The target was a MarR family transcriptional regulator from Cyanophyceae: MQYPDSTLERAIRAVRCSPFQIKLFVDMQVQRVSLAEIAGASGVDKQYTLQPLTEMGAENALLWLIQVGLLRREVDGQGLTDSFRLTPLGRQLVEKFQQQPWHPPTSVEQFHNLISRWRGVFSV

The starting binder had 67 residues: SEEEEIDELYQMVIKADQLFQYQGNPEKALRILYKALEKIKKSKIDDKELLELIAKMAELITAKAEQ

Predicted complex (target, then binder):
Amino acid sequence: MQYPDSTLERAIRAVRCSPFQIKLFVDMQVQRVSLAEIAGASGVDKQYTLQPLTEMGAENALLWLIQVGLLRREVDGQGLTDSFRLTPLGRQLVEKFQQQPWHPPTSVEQFHNLISRWRGVFSV
Amino acid sequence: SEEEEIDELYQMVIKADQLFQYQGNPEKALRILYKALEKIKKSKIDDKELLELIAKMAELITAKAEQ
């Protein structure tokens, strides 16, 4: 289960720059979490976010975490759901955070994450 | 200083992105992006990648808002 340093760095930066609190990822260790639970007032009440996100905003932030390999969308007999789970990479990173919490991102780190995310938009 | 100006531009771009992506406020995001473009034009900062990023963000946000 060895990941390249650039893959680990990108995923860690994406989590640190995300609008989500660690509580979301801790809950995902034991169960899937739905978009409806993460967005709006529910997300604040559950301590997933510090302020309410629009449903589209929460989904956009989650999709980036999928693209960097932290999350996957849950599937059932009907196909893809609006629920999300940790990948093996995501579980490893959350466990590391619980041992040694990460610092808040700097402006430079936030800018690098933004560039990385926007480059993905422009390349298609 | 030039470093302080670049950091302020980073903060403006980051805020515009958050407003657009997470807060559903493309109008305020665009206002900030246009202010950032104005700030670069008045500065001695020669950062073509930053300028291009801001312009492309503004273009995409405008297109999305018109849908």
């Amino acid at each position: 289960m060895q990941y390249p340093d650039s893959t680990l760095e990108r995923a860690i930066r994406a989590v640190r720059c995300s609008p989500f609190q660690i509580k979301l990822f801790v809950d995902m260790q034991v169960q899937r979490v739905s978009l409806a639970e993460i967005a709006g007032a529910s997300g604040v009440d559950k301590q997933y976010t510090l302020q309410p996100l629009t449903e589209m905003g929460a989904e956009n932030a989650l999709l980036w975490l999928i693209q960097v390999g932290l999350l996957r969308r849950e599937v059932d007999g009907q196909g893809l759901t609006d629920s999300f789970r940790l990948t093996p990479l995501g579980r490893q990173l959350v466990e590391k955070f619980q041992q040694q919490p990460w610092h808040p991102p700097t402006s430079v780190e936030q800018f690098h994450n933004l560039i990385s995310r926007w480059r993905g938009v422009f390349s298609v | 200083s030039e470093e302080e100006e670049i950091d302020e531009l980073y903060q403006m771009v980051i805020k515009a992105d958050q407003l657009f992506q997470y807060q559903g406020n493309p109008e305020k995001a665009l206002r900030i992006l246009y202010k950032a473009l104005e700030k670069i034009k008045k500065s001695k900062i020669d950062d073509k990648e930053l300028l291009e990023l801001i312009a492309k963000m503004a273009e995409l946000i405008t297109a999305k808002a018109e849908q």

The site centred on a target helix bearing Phe111, Leu114, Arg117 and Trp118, which faced the binder's first and third helices. Beside it lay the target's Pro19 and its stretch from Gln51 to Ala61. All structures and binding effects described here were computed, not measured in a laboratory.

Each variant was compared with the template, the best design up to that point. Three-letter names denote target residues unless assigned to the binder.

The first edit was glutamate 49 to proline, in the binder's third helix, where the glutamate grazed Arg119. It left predicted binding where it was and was not kept. Proline made no steady contact, suggesting that the original contact mattered little.

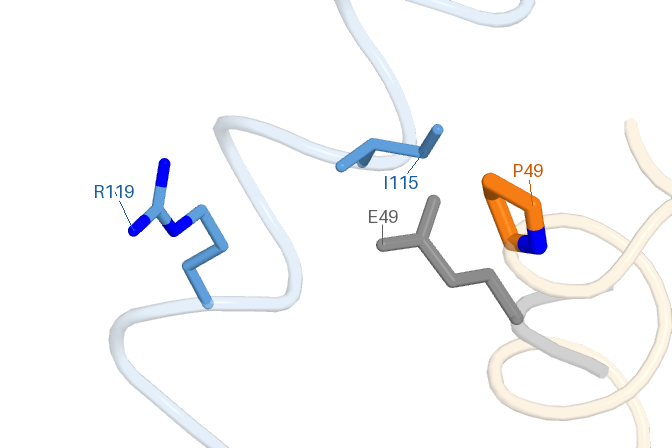
Glutamate 49 to proline near target Ile115 and Arg119, with the old side chain gray, the new one orange and target residues blue. The close-ups each come from a single predicted structure, whose polar contacts are dashed; some don't hold up in repeat predictions, and the text doesn't count them.

Glutamate 49 to isoleucine replaced the same lightly engaged residue. The modelled interface bound about as well, and the template stood. Isoleucine only brushed Ile115, probably burying too little surface to matter.

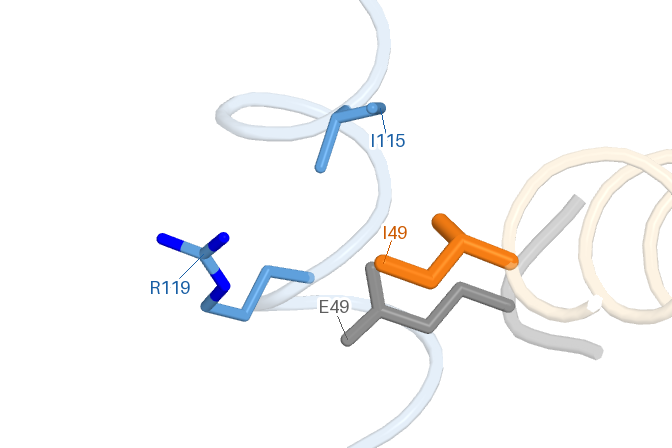
Glutamate 49 to isoleucine near target Ile115 and Arg119.

Isoleucine 14 to glutamine came together with leucine 60 to glutamine. The isoleucine, in the first helix, lay against Ser107 and Gln110; the leucine, in the third, lay against Trp118. With both edits, predicted engagement was impaired, and neither was retained. Glutamine 14 kept only Gln110, while glutamine 60 touched Trp118 and Val121. Polar amides may have served these packing positions poorly, but their separate effects were unresolved.

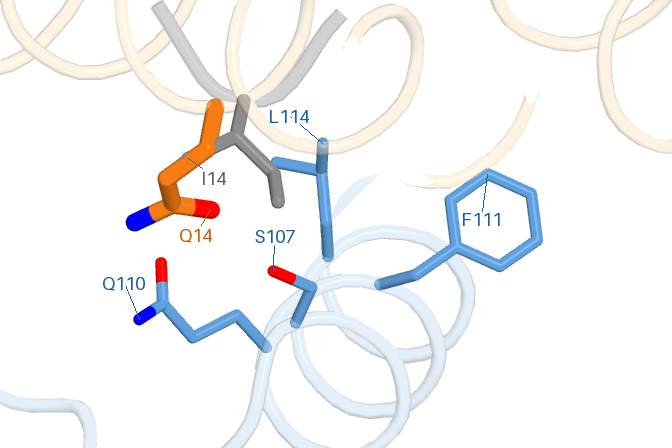
Isoleucine 14 to glutamine among target Ser107, Gln110, Phe111 and Leu114.

Glutamate 59 to arginine was paired with leucine 60 to histidine. The glutamate had no steady partner, and the leucine rested on Trp118. The pair shifted predicted binding favorably and entered the template. Arginine skimmed Ser123, histidine met Trp118 and Val121, and the binder's Leu53 gained Ile115. A flat, polar ring plausibly suited this junction of helix and tail, though neither edit could be credited alone.

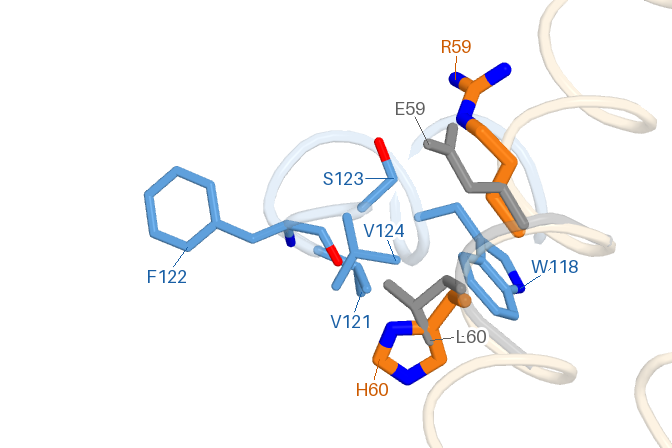
Leucine 60 to histidine and glutamate 59 to arginine near target Trp118 and Val121 through Val124.

Glutamine 21 to methionine removed a first-helix side chain that hydrogen-bonded to Asn60. This variant was predicted to bind better and became the template. Methionine lay against Arg117, whose hydrocarbon stem probably offered a good surface for a flexible, nonpolar chain.

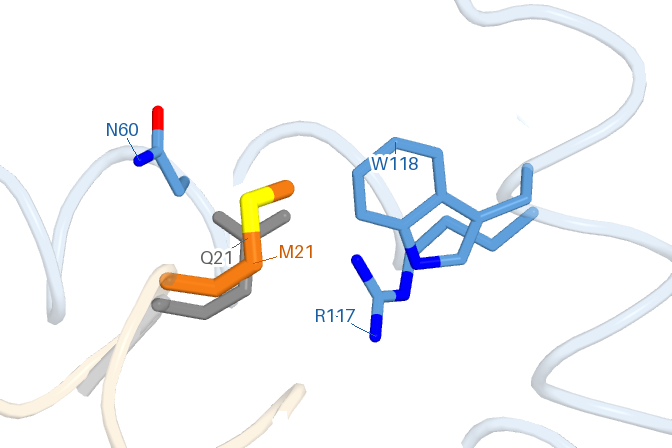
Glutamine 21 to methionine near target Asn60, Arg117 and Trp118.

Isoleucine 14 to glycine deleted the side chain resting on Gln110. Modelled engagement weakened, and the edit was dropped. Glycine scarcely reached Leu114, and neighboring contacts shifted. Lost packing and glycine's low helix propensity were both plausible causes.

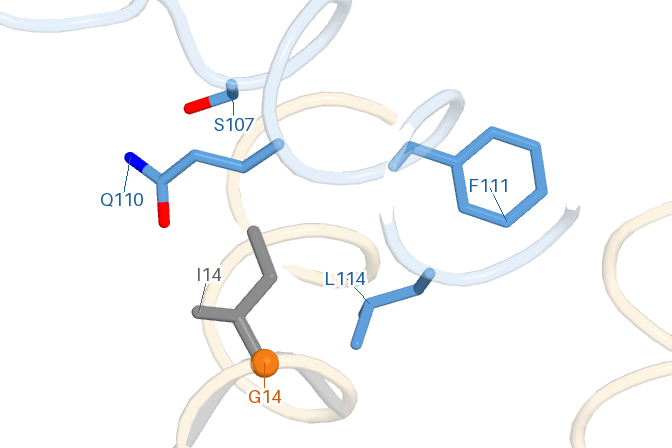
Isoleucine 14 to glycine facing target Gln110, Phe111 and Leu114.

Aspartate 17 to threonine altered a first-helix residue that touched Leu114, formed a salt bridge with Arg117 and hydrogen-bonded to Trp118. Predicted binding shifted sharply for the worse, so aspartate stayed. Threonine preserved the Leu114 contact and a hydrogen bond to Trp118, but not the salt bridge. A hydroxyl apparently could not stand in for the negative charge.

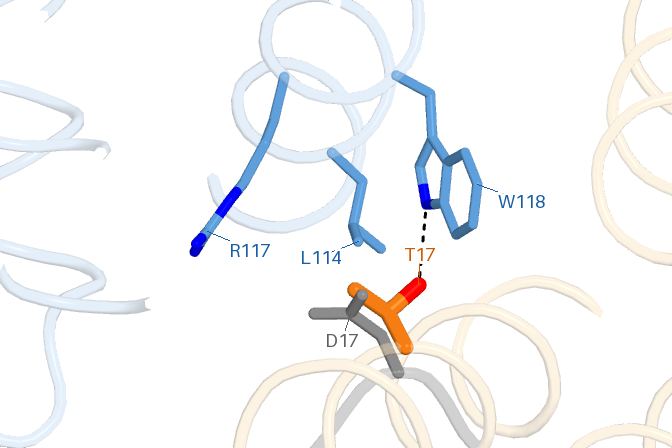
Aspartate 17 to threonine near target Leu114, Arg117 and Trp118.

Tyrosine 10 to leucine exchanged a first-helix ring that covered Ser107, Val108 and Phe111. The resulting interface was predicted to bind worse, and the template was unchanged. Leucine no longer reached Val108, suggesting that this patch needed a longer, broader side chain.

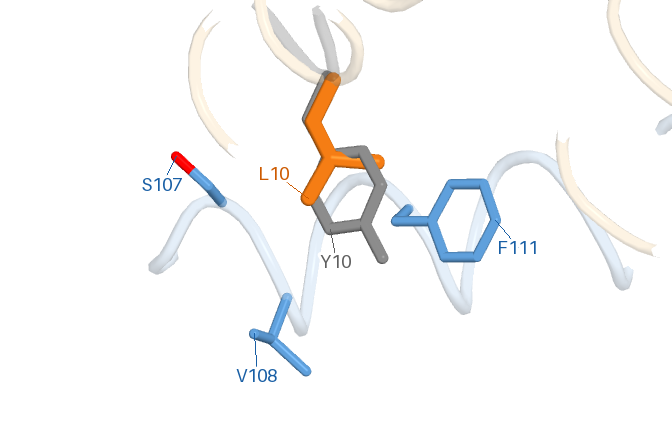
Tyrosine 10 to leucine near target Ser107, Val108 and Phe111.

Isoleucine 14 to tyrosine enlarged the residue beside Gln110. Predicted engagement was severely impaired, and isoleucine remained. Tyrosine retained Gln110 and even hydrogen-bonded to the backbone of Cys17, so its contacts did not explain the loss. The ring may have been too bulky to let the helices seat well.

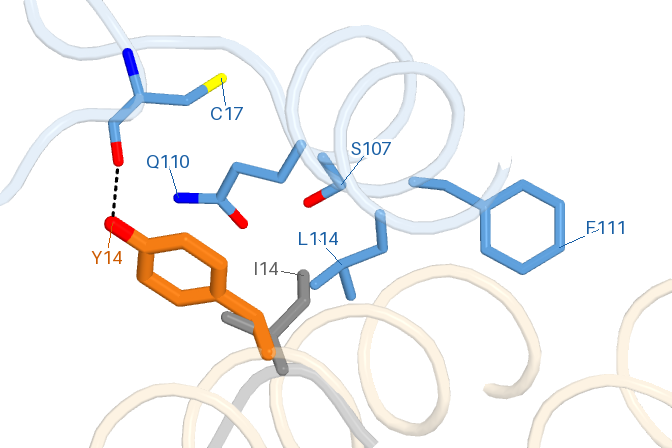
Isoleucine 14 to tyrosine near target Cys17, Gln110 and Phe111.

Glutamine 23 to tyrosine changed a residue in the loop after the first helix, which hydrogen-bonded to Gln51. The edit moved predicted binding in a favorable direction and joined the template. Tyrosine leaned on the target's Leu53, while the binder's Tyr22 lost Gly57. Covering a hydrophobic side chain was probably worth more than a polar bond that water could replace.

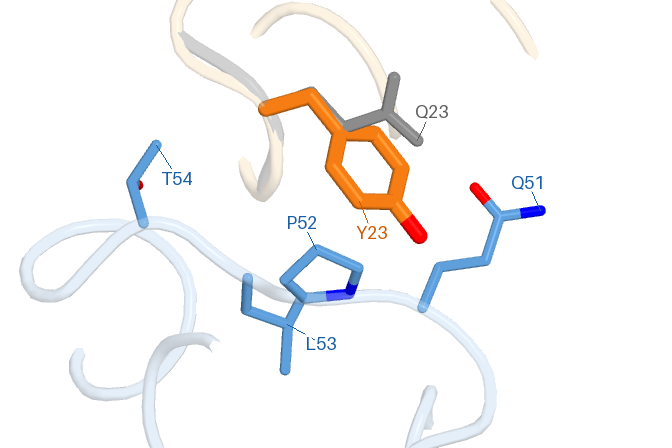
Glutamine 23 to tyrosine beside the target loop from Gln51 to Thr54.

Isoleucine 61 to tyrosine concerned a third-helix residue with no steady target contact. The variant bound worse in the model and was set aside. Tyrosine reached Trp118, but the binder's Phe20 lost that residue, and its His60 lost Val121 and a hydrogen bond to the Phe122 backbone. The added ring seemed to disturb established packing.

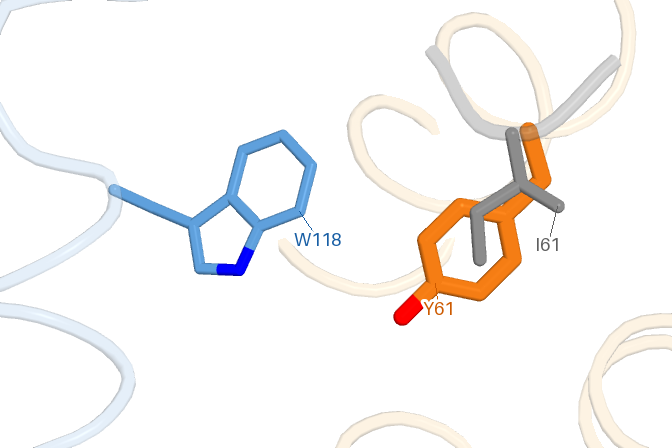
Isoleucine 61 to tyrosine beside target Trp118.

Tyrosine 22 to tryptophan enlarged a residue at the end of the first helix that touched Pro19 and Ala61 and made backbone hydrogen bonds with Thr54. Predicted engagement was roughly preserved, and the template kept tyrosine. Tryptophan held Pro19, traded Ala61 for Ser18 and retained part of the Thr54 bonding, so either ring appeared adequate.

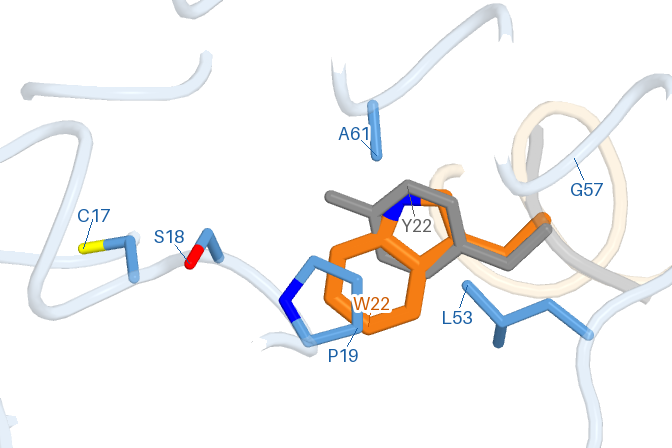
Tyrosine 22 to tryptophan near target Ser18, Pro19 and Ala61.

Glutamine 67 to glutamate added charge to the binder's last residue, which grazed Val124. Computed binding stayed about level, and the edit was not adopted. Glutamate found no steady partner, consistent with a terminus that contributed little.

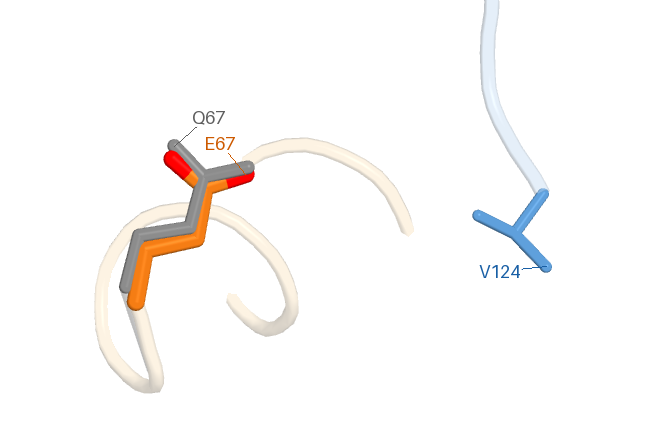
Glutamine 67 to glutamate near target Val124.

Glutamine 11 to lysine changed a first-helix residue that by then only brushed Ser107. The interface was predicted to bind much as before, and glutamine stayed. Lysine settled against Ser107 without forming a salt bridge, so its charge probably went unused.

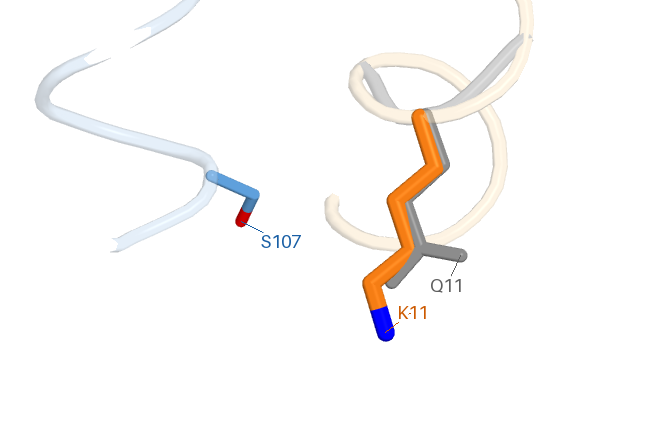
Glutamine 11 to lysine beside target Ser107.

Tyrosine 23 to lysine accompanied leucine 53 to tyrosine. The loop tyrosine covered the target's Leu53, while the binder's leucine, in the third helix, sat among Phe111, Ile115 and Trp118. Together the edits greatly impaired predicted engagement, and both were discarded. Lysine hydrogen-bonded to Gln51, and tyrosine 53 touched Ile115 and Phe122 but neither Phe111 nor Trp118. Lost loop packing, a crowded hydrophobic center or both could have been responsible.

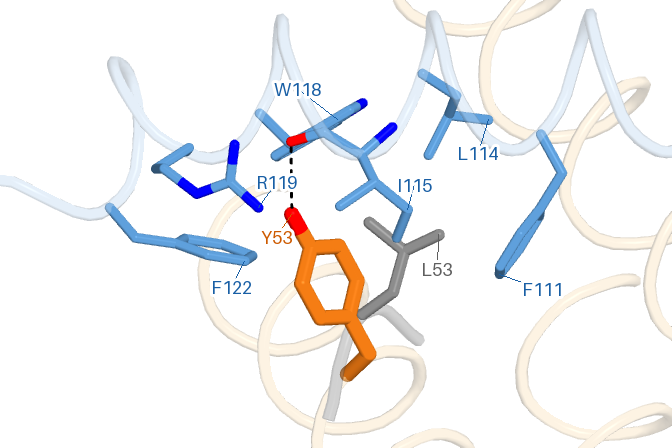
Leucine 53 to tyrosine among target Phe111, Ile115, Trp118 and Phe122.

Aspartate 17 to valine removed the carboxylate that engaged Arg117 and Trp118 beside Leu114. Predicted binding fell steeply, and the template stood. Valine touched Leu114 and Trp118 but made neither polar interaction, and the binder's Met21 also lost Arg117. As with threonine, the missing charge was the likeliest cause, although both replacements are also branched near the backbone, which helices disfavor.

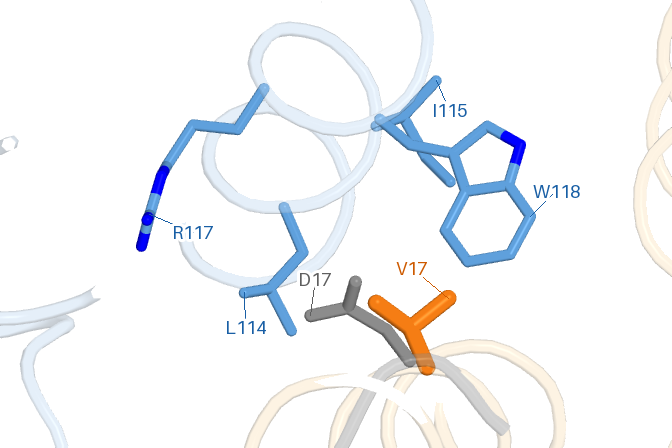
Aspartate 17 to valine near target Leu114, Arg117 and Trp118.

Tyrosine 10 to leucine was also tested in the template carrying tyrosine 23, where the ring still spanned Ser107, Val108 and Phe111. The modelled interface again bound worse, and the edit was rejected. Leucine kept only Phe111, and third-helix contacts with Ile115 and Trp118 were lost, supporting the inference that the ring's reach mattered.

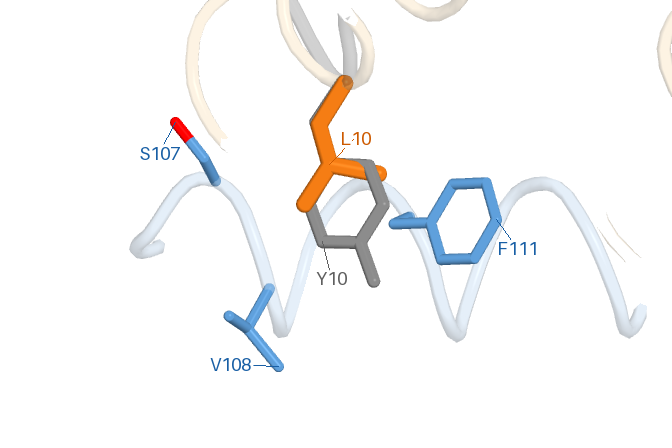
Tyrosine 10 to leucine in the later template, facing target Ser107, Val108 and Phe111.

Methionine 21 to leucine replaced a residue that lay against Asn60 and Arg117, with a backbone hydrogen bond to Asn60. Predicted engagement was impaired, so methionine remained. Leucine touched both residues but lacked the hydrogen bond. Since glutamine had also fared worse, the position seemed to suit a chain that was both nonpolar and unbranched.

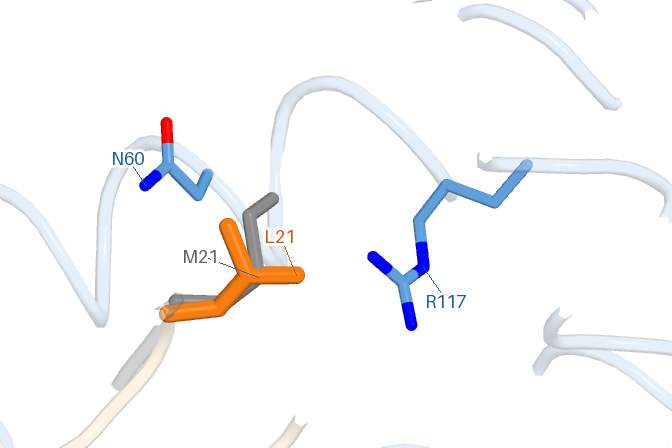
Methionine 21 to leucine near target Asn60 and Arg117.

The best design overall was the last template: SEEEEIDELYQMVIKADQLFMYYGNPEKALRILYKALEKIKKSKIDDKELLELIAKMARHITAKAEQ

It carried glutamine 21 to methionine, glutamine 23 to tyrosine, glutamate 59 to arginine and leucine 60 to histidine. It was predicted to bind far better than the starting design, with a confidently modelled interface.

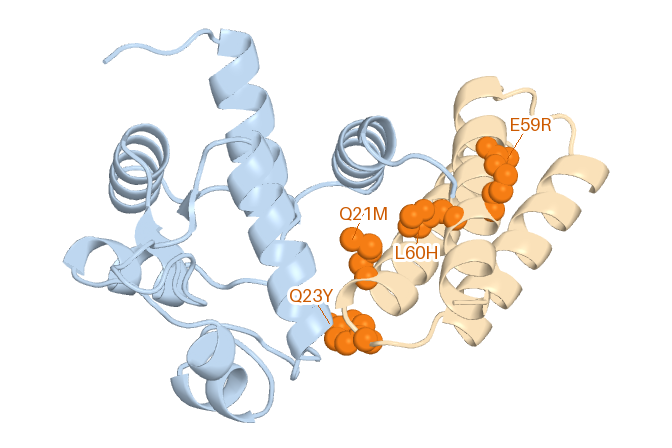
The final complex, with the target pale blue, the binder pale orange and side chains differing from the start as orange spheres.

The predictions favored a binder with aspartate at 17 to engage Arg117 and Trp118, tyrosine at 10 across Val108 and Phe111, and a medium-sized hydrophobe such as isoleucine at 14. They favored methionine at 21 against Arg117, an aromatic ring at 22 on Pro19, and tyrosine at 23 over the target's Leu53. On the third helix, the preferred design kept leucine at 53 among Phe111, Ile115 and Trp118, and combined arginine 59 with histidine 60 near the target's tail. Positions 11, 49 and 67 tolerated the edits tried without gain. The predictions argued against removing the charge at 17, placing leucine at 10 or 21, stripping or greatly enlarging the side chain at 14, and crowding Trp118 with a ring at 61.